# Designing a minibinder for a Thermococcus HEPN domain-containing protein

Target sequence: MEVAKYSLWDMLDSLKGAEDRNDPSSGYLYHLALSRALEVYSKFLGVEIPPASKVCHLFGDKGFRKAYMFGEFPDREFVGLFLNALERSKAENLERVITHIFKRMGGFNINGWRLRTKALDSL

Starting binder sequence: ESEEEEAVRFAEELADEAFRYLAATGDFSDSKIHKIFIKAYEKISKKFGNNSLAKFLAFVEAYKLLLN

A model of the two together, with the target as the first chain:
Amino acid sequence: MEVAKYSLWDMLDSLKGAEDRNDPSSGYLYHLALSRALEVYSKFLGVEIPPASKVCHLFGDKGFRKAYMFGEFPDREFVGLFLNALERSKAENLERVITHIFKRMGGFNINGWRLRTKALDSL
Amino acid sequence: ESEEEEAVRFAEELADEAFRYLAATGDFSDSKIHKIFIKAYEKISKKFGNNSLAKFLAFVEAYKLLLN
Repeated sequence: MEVAKYSLWDMLDSLKGAEDRNDPSSGYLYHLALSRALEVYSKFLGVEIPPASKVCHLFGDKGFRKAYMFGEFPDREFVGLFLNALERSKAENLERVITHIFKRMGGFNINGWRLRTKALDSL
Repeated sequence: ESEEEEAVRFAEELADEAFRYLAATGDFSDSKIHKIFIKAYEKISKKFGNNSLAKFLAFVEAYKLLLN
């Protein structure tokens, strides 16, 4: 859990630097980090990772979600932040996503400052 | 054909190209894969411009195809 949070923080920091330098890697870093944030948070919540080809529809359209038989994502604020970050690929929008999930992942139900998991194996 | 379908087809081309390059050099290191996907993302950006969803889709699908 904590390894995944440090990894995402590192990616965000690298993205901010790349954006400031107009580095051609900034777009790559943005979408790599955004996709990783979805994976990490979905795993934390214990839900199926929405397929990339359908995530916009599954998050944004209640009728589509019901018709596709996909469970509601258990964090509506994350859904809004994620869709906005998909639409506008700016580091500040990714930061809002990452900051949000860090708050949720550091809650009282998890011994958040202590790492004991196979998270290193999944990264 | 929709932009989503076009993005998936383009991702298949990119993943195949990347695999052929990695196989020809024999170097599957994380550093080499990173360099290849930076270049692949430049191609994605040229093709889809400001369509952030199409770029995201093409990138995620190509990355998945190469690494899985």

All structures and effects described here come from comparing computed models of the interface, not from measurement.

## Around target Y28

What does I38V do to the starting design, the initial template, where I38 in binder helix 2 rests against target S25 and Y28?

Prediction: Modelled binding is greatly reduced, and the binder cannot be placed reliably. Valine is only one carbon smaller, which suggests that this contact depends on isoleucine's reach.

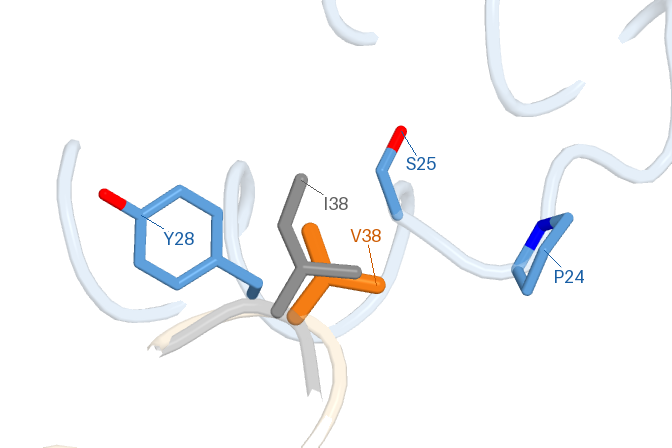
I38V is overlaid on the template's pose near target S25 and Y28, with the old side chain gray, the new one orange and target residues blue. Dashes in these pictures mark polar contacts in a single prediction; only those that persist from model to model count as bonds in the text.

How does F56T/F59V/E61L fare in helix 3? Binder F56 touches target H31, L34, S35, A52 and L86, binder F59 touches target Y28, H31 and L32, and E61 has no consistent partner.

Prediction: The candidate scores far below the template, with no dependable pose. Losing two rings probably removes too much nonpolar surface, though the three effects cannot be separated.

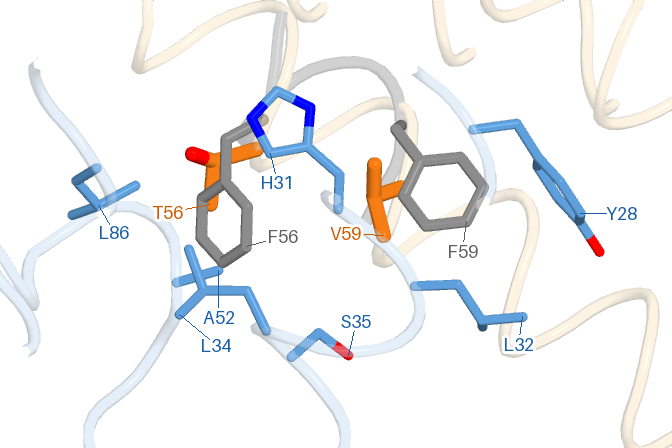
F56T and F59V are overlaid on the template's pose near target Y28, H31, L34 and L86.

What about binder F59I alone, replacing the ring that meets target Y28, H31 and L32?

Prediction: Predicted binding is improved, and this candidate becomes the template. I59 keeps target Y28 and H31 but leaves L32, while binder V60 gains target S35. A more compact hydrophobic side chain may let the helix settle closer.

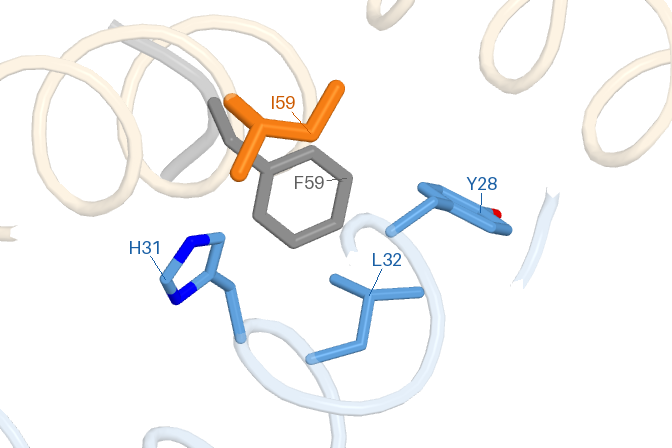
F59I is shown with target Y28, H31 and L32.

Binder F37, in helix 2, lies against target Y28. What follows from F37K?

Prediction: It is expected to reduce affinity sharply, and no reliable complex emerges. A flexible, charged lysine is probably a poor substitute for a nonpolar surface against the tyrosine ring.

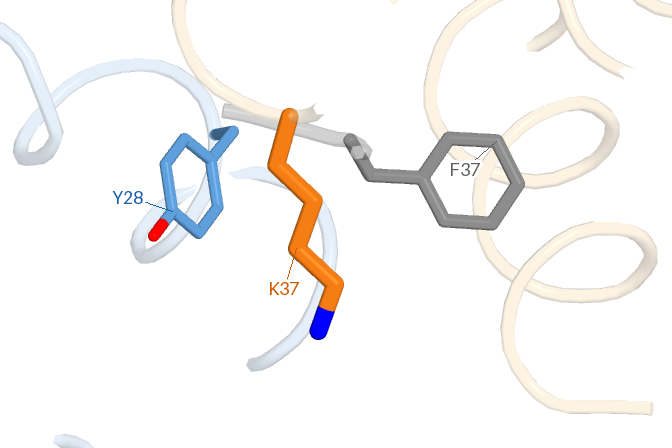
F37K is shown with target Y28.

## Between target H31 and L86

Binder F56 spans target H31, L34, S35, A52 and L86. How does F56L compare?

Prediction: It scores below the template. L56 retains target H31, L34 and L86 but not S35 or A52. Binder S52 now leans on target L86, but binder L53 loses that residue, I59 loses target H31, and E4 loses its hydrogen bond to target H57. Leucine seems too small to fill the site.

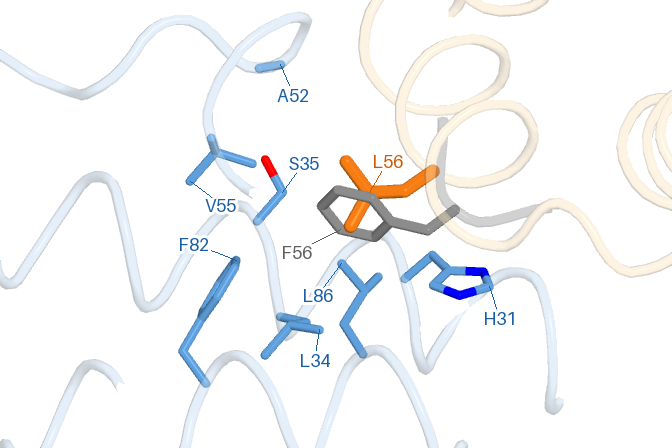
F56L is shown with target H31, L34, S35, A52 and L86.

What happens with E4Q/L53I/F56L? Besides F56, this replaces binder E4 in helix 1, hydrogen-bonded to target H57, and binder L53 in helix 3, which touches target C56 and L86.

Prediction: Computed binding falls steeply, and the pose becomes uncertain. The loss exceeds that of F56L alone, so E4Q, L53I or both appear to add a cost.

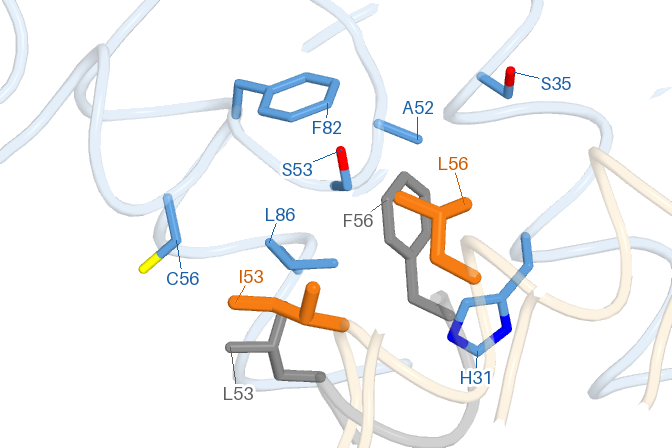
F56L and L53I are shown with target H31, S35, C56 and L86.

## Helix 2 against target P24 to H31

Binder Y41 covers target G27, Y28 and H31 and hydrogen-bonds to H31. What is the effect of Y41E?

Prediction: The candidate scores far below the template and has no trustworthy pose. Glutamate can accept hydrogen bonds, but it probably cannot replace the broad face of a ring.

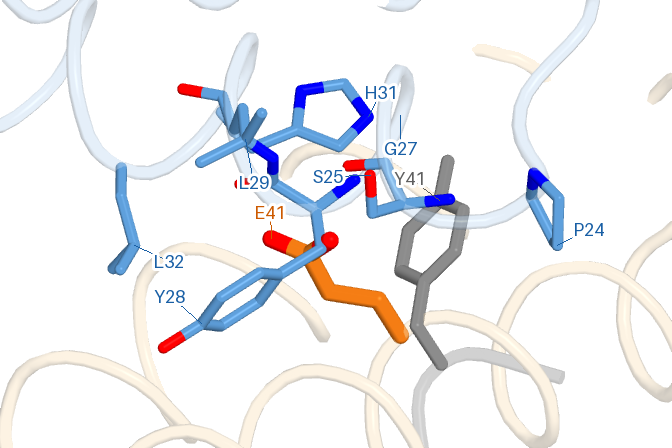
Y41E is overlaid on the template's pose near target G27, Y28 and H31.

How does E4L/I38F/S52V do? Binder E4 hydrogen-bonds to target H57, I38 contacts target S25 and Y28, and S52 in helix 3 only grazes target H31, L86, E87 and S89.

Prediction: Predicted binding is reduced. L4 has no regular partner, F38 trades target Y28 for P24, and V52 meets target E87. Binder L57 gains target A52, while Y41 loses its hydrogen bond. The lost interactions may outweigh the new ones, but no replacement can be singled out.

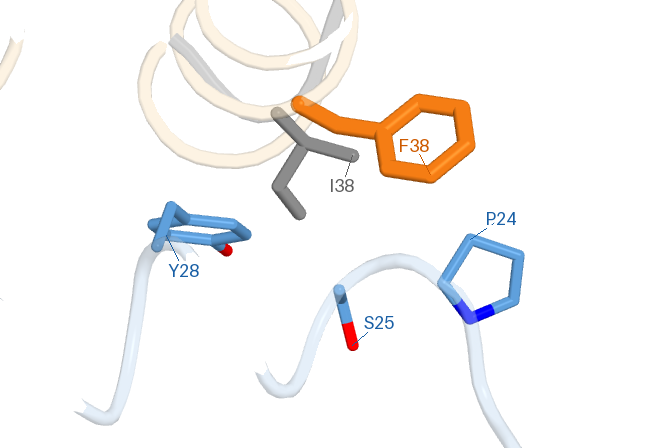
I38F is shown with target P24, S25 and Y28.

What does Y41W do in place of the binder tyrosine that covers target G27, Y28 and H31?

Prediction: It is expected to enhance affinity and joins the template. W41 covers the same residues without the hydrogen bond. Binder I38 gains target P24 and L57 gains target A52, while binder L53 loses target L86 and V60 loses target A52. Ring area seems to matter more than the bond, perhaps because target G27, lacking a side chain, leaves room.

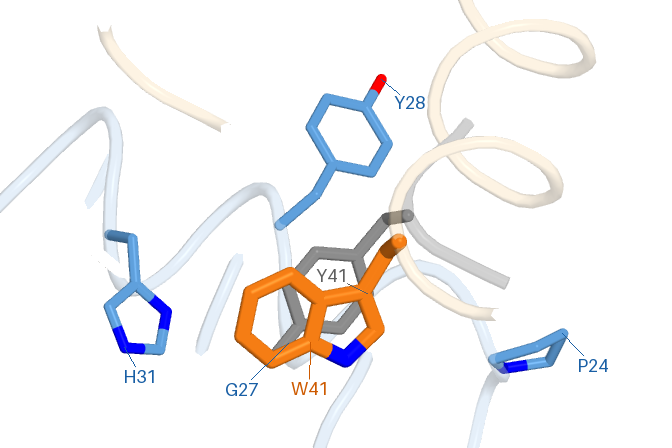
Y41W is shown with target G27, Y28 and H31.

## Along the target helix from G27 to S35

In helix 3, binder I59 touches target Y28 and H31, and Y63 touches target L32. What comes of I59E/Y63R?

Prediction: Modelled binding is much reduced, with no convincing placement. Either new charge could be costly against these aromatic and aliphatic side chains.

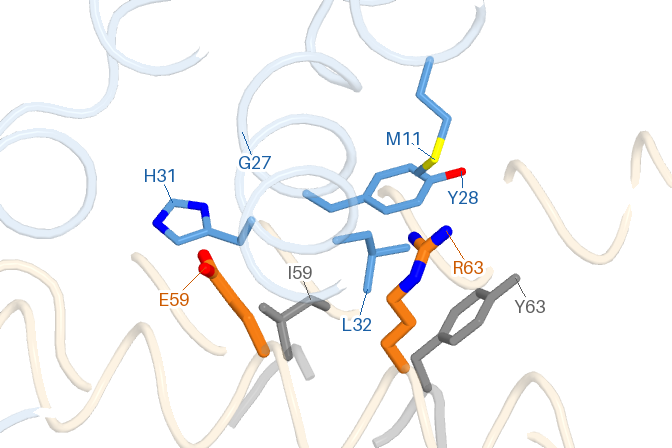
I59E and Y63R are overlaid on the template's pose near target Y28, H31 and L32.

How does F56A fare, given that binder F56 reaches target H31, L34, S35, A52 and L86?

Prediction: It scores far below the template, and the pose is unreliable. Alanine presumably leaves a cavity. The milder loss with leucine also points to a need for bulk.

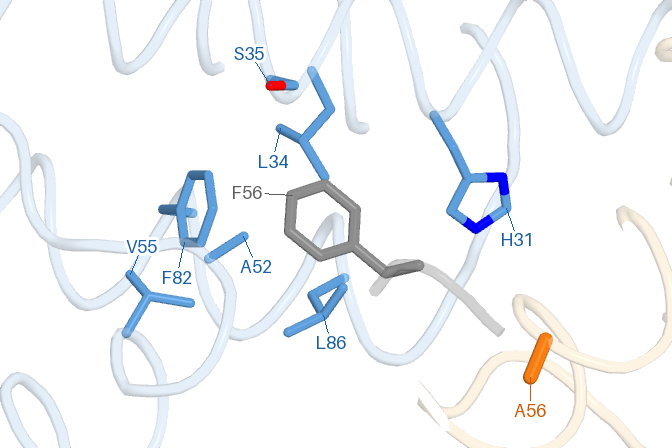
F56A is overlaid on the template's pose near target H31, L34, S35, A52 and L86.

Binder H34, in helix 2, touches and hydrogen-bonds to target Y28, and W41 covers target G27, Y28 and H31. What does H34V/W41N do?

Prediction: A large loss of affinity is expected. V34 only brushes target S25 and Y28, and N41 keeps just Y28, although binder I59 gains target L32. Helix 2 gives up two rings and a hydrogen bond, which together likely explain the drop.

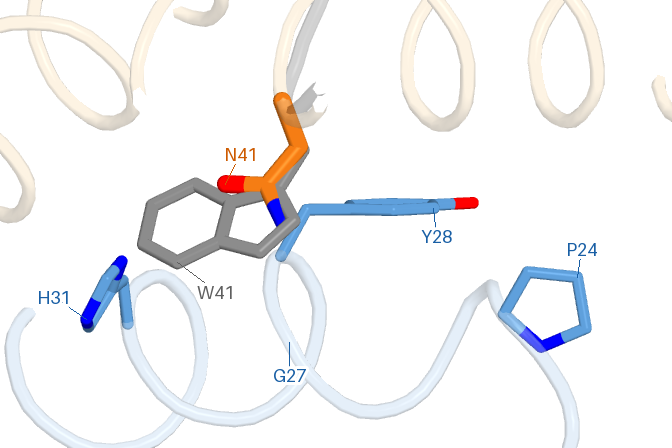
W41N is shown with target G27, Y28 and H31.

What about F37L/V60T, where binder F37 meets target Y28 and V60 in helix 3 meets target S35?

Prediction: The candidate scores above the template and replaces it. L37 still contacts target Y28, while T60 only skims target H31, S35 and A52. Binder Y63 gains target Y28, and I38 loses target P24. Position 37 apparently needs no ring, but the contacts do not show which replacement brings the gain.

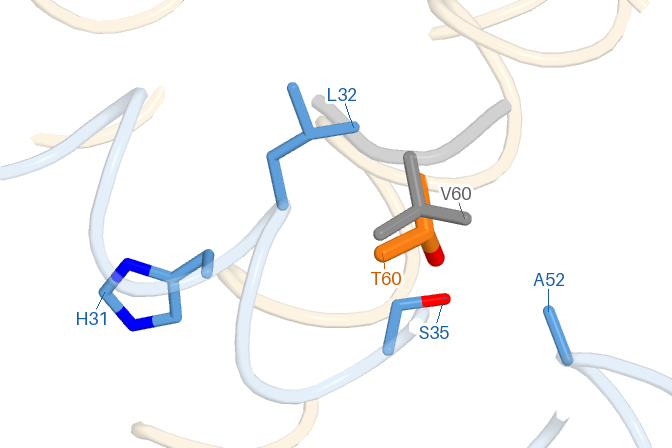
V60T is shown with target H31, S35 and A52.

Binder E4 now lies in faint contact with target C56, and I59 rests on target Y28 and H31. How does E4F/I59H compare?

Prediction: Computed binding is greatly reduced, and the binder's position is unresolved. Polar histidine may suit position 59 poorly, though E4F could contribute.

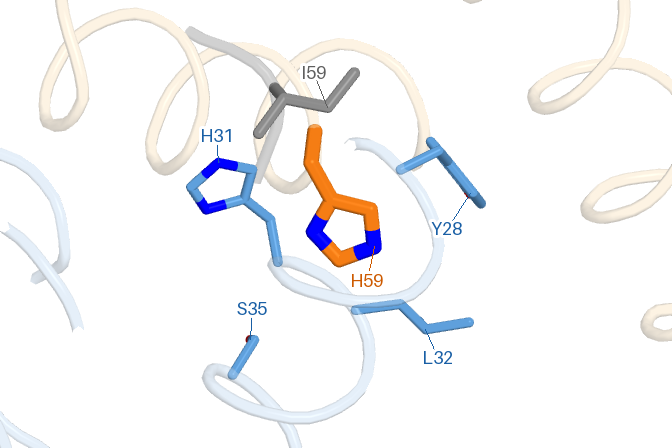
I59H is shown with target Y28, H31 and L32.

## The patch around target C56 and L86

What follows from S52P/L53F/F56Y? Binder S52 touches target L86 and E87 and hydrogen-bonds to the L86 backbone. Binder L53 meets target F59 and L86, and binder F56 meets target H31, L34, S35, F82 and L86.

Prediction: Predicted binding is improved, and all three replacements enter the template. P52 keeps both neighbours without the hydrogen bond, F53 contacts target V55, C56 and F59, and Y56 adds target A52. Larger side chains may fill the patch better, and proline often suits a helix's first turn, but the credit cannot be divided.

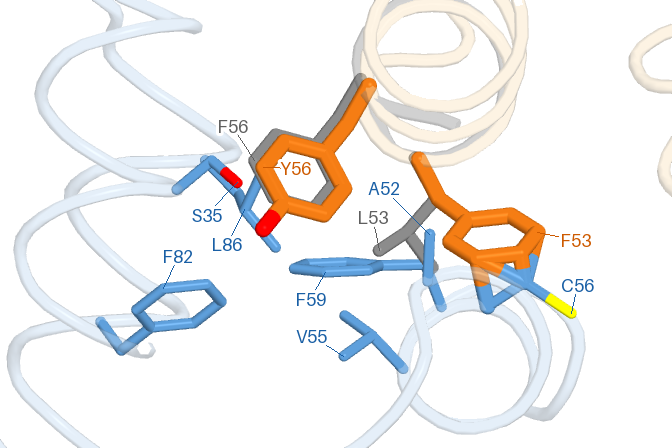
F56Y and L53F are shown with target A52, V55, C56, F59 and L86.

How does L37G/W41Y/Y56F do? Binder L37 touches target Y28, W41 covers target G27, Y28 and H31, and Y56 spans target H31, L34, S35, A52, F82 and L86.

Prediction: It scores far below the template. Binder Y41 and F56 keep the same partners, but G37 hardly reaches target Y28, and binder Y63 loses it. Glycine, which removes packing and weakens helices, is a plausible cause, although undoing Y41W probably costs something too.

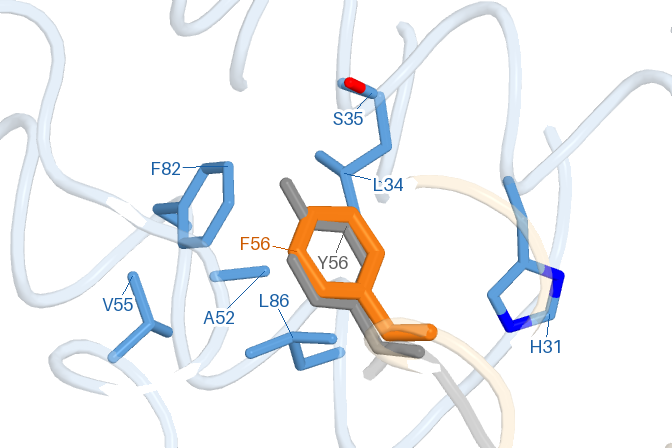
Y56F is shown with target H31, L34, S35, A52, F82 and L86.

Binder F53 lies against target V55, C56 and F59. What is the effect of F53I?

Prediction: This replacement is expected to reduce affinity. I53 keeps target C56 and F59 but loses V55, suggesting that the shorter, branched side chain covers too little of the patch.

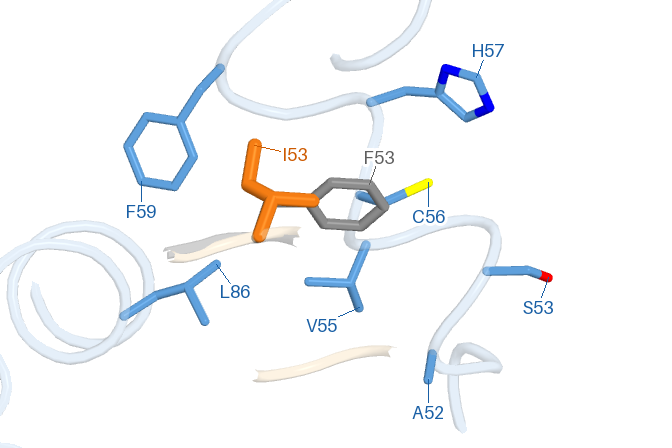
F53I is shown with target V55, C56 and F59.

## What the target asks of a binder

The best design carries F37L/Y41W/S52P/L53F/F56Y/F59I/V60T. It has a confidently modelled interface and scores far above the starting design.

Final sequence: ESEEEEAVRFAEELADEAFRYLAATGDFSDSKIHKILIKAWEKISKKFGNNPFAKYLAITEAYKLLLN

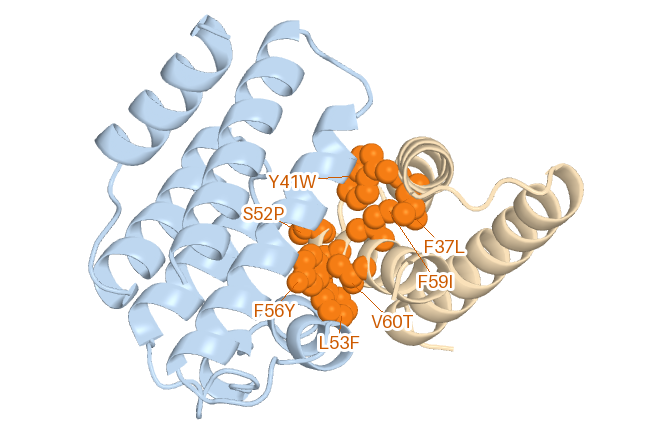
The final complex is shown with the target pale blue, the binder pale orange and the side chains changed from the start as orange spheres.

The predictions favor surrounding target Y28 and H31 with largely nonpolar side chains. On binder helix 2, that means leucine or phenylalanine at 37, isoleucine at 38 and a large ring at 41, preferably tryptophan, with H34 hydrogen-bonding to target Y28. On helix 3, isoleucine is preferred to phenylalanine at 59, and Y63 covers target Y28 and L32.

They also favor an aromatic ring at binder position 56, bridging target H31 and L86, and phenylalanine over isoleucine at 53, against target V55, C56 and F59. Binder P52 and T60 fit, though neither was tested alone.

The models argue against lysine at binder position 37, glutamate at 41, and smaller side chains at 38 or 56. Charged or polar residues at 59 and glycine at 37 also look unfavorable, though they appear only alongside other replacements.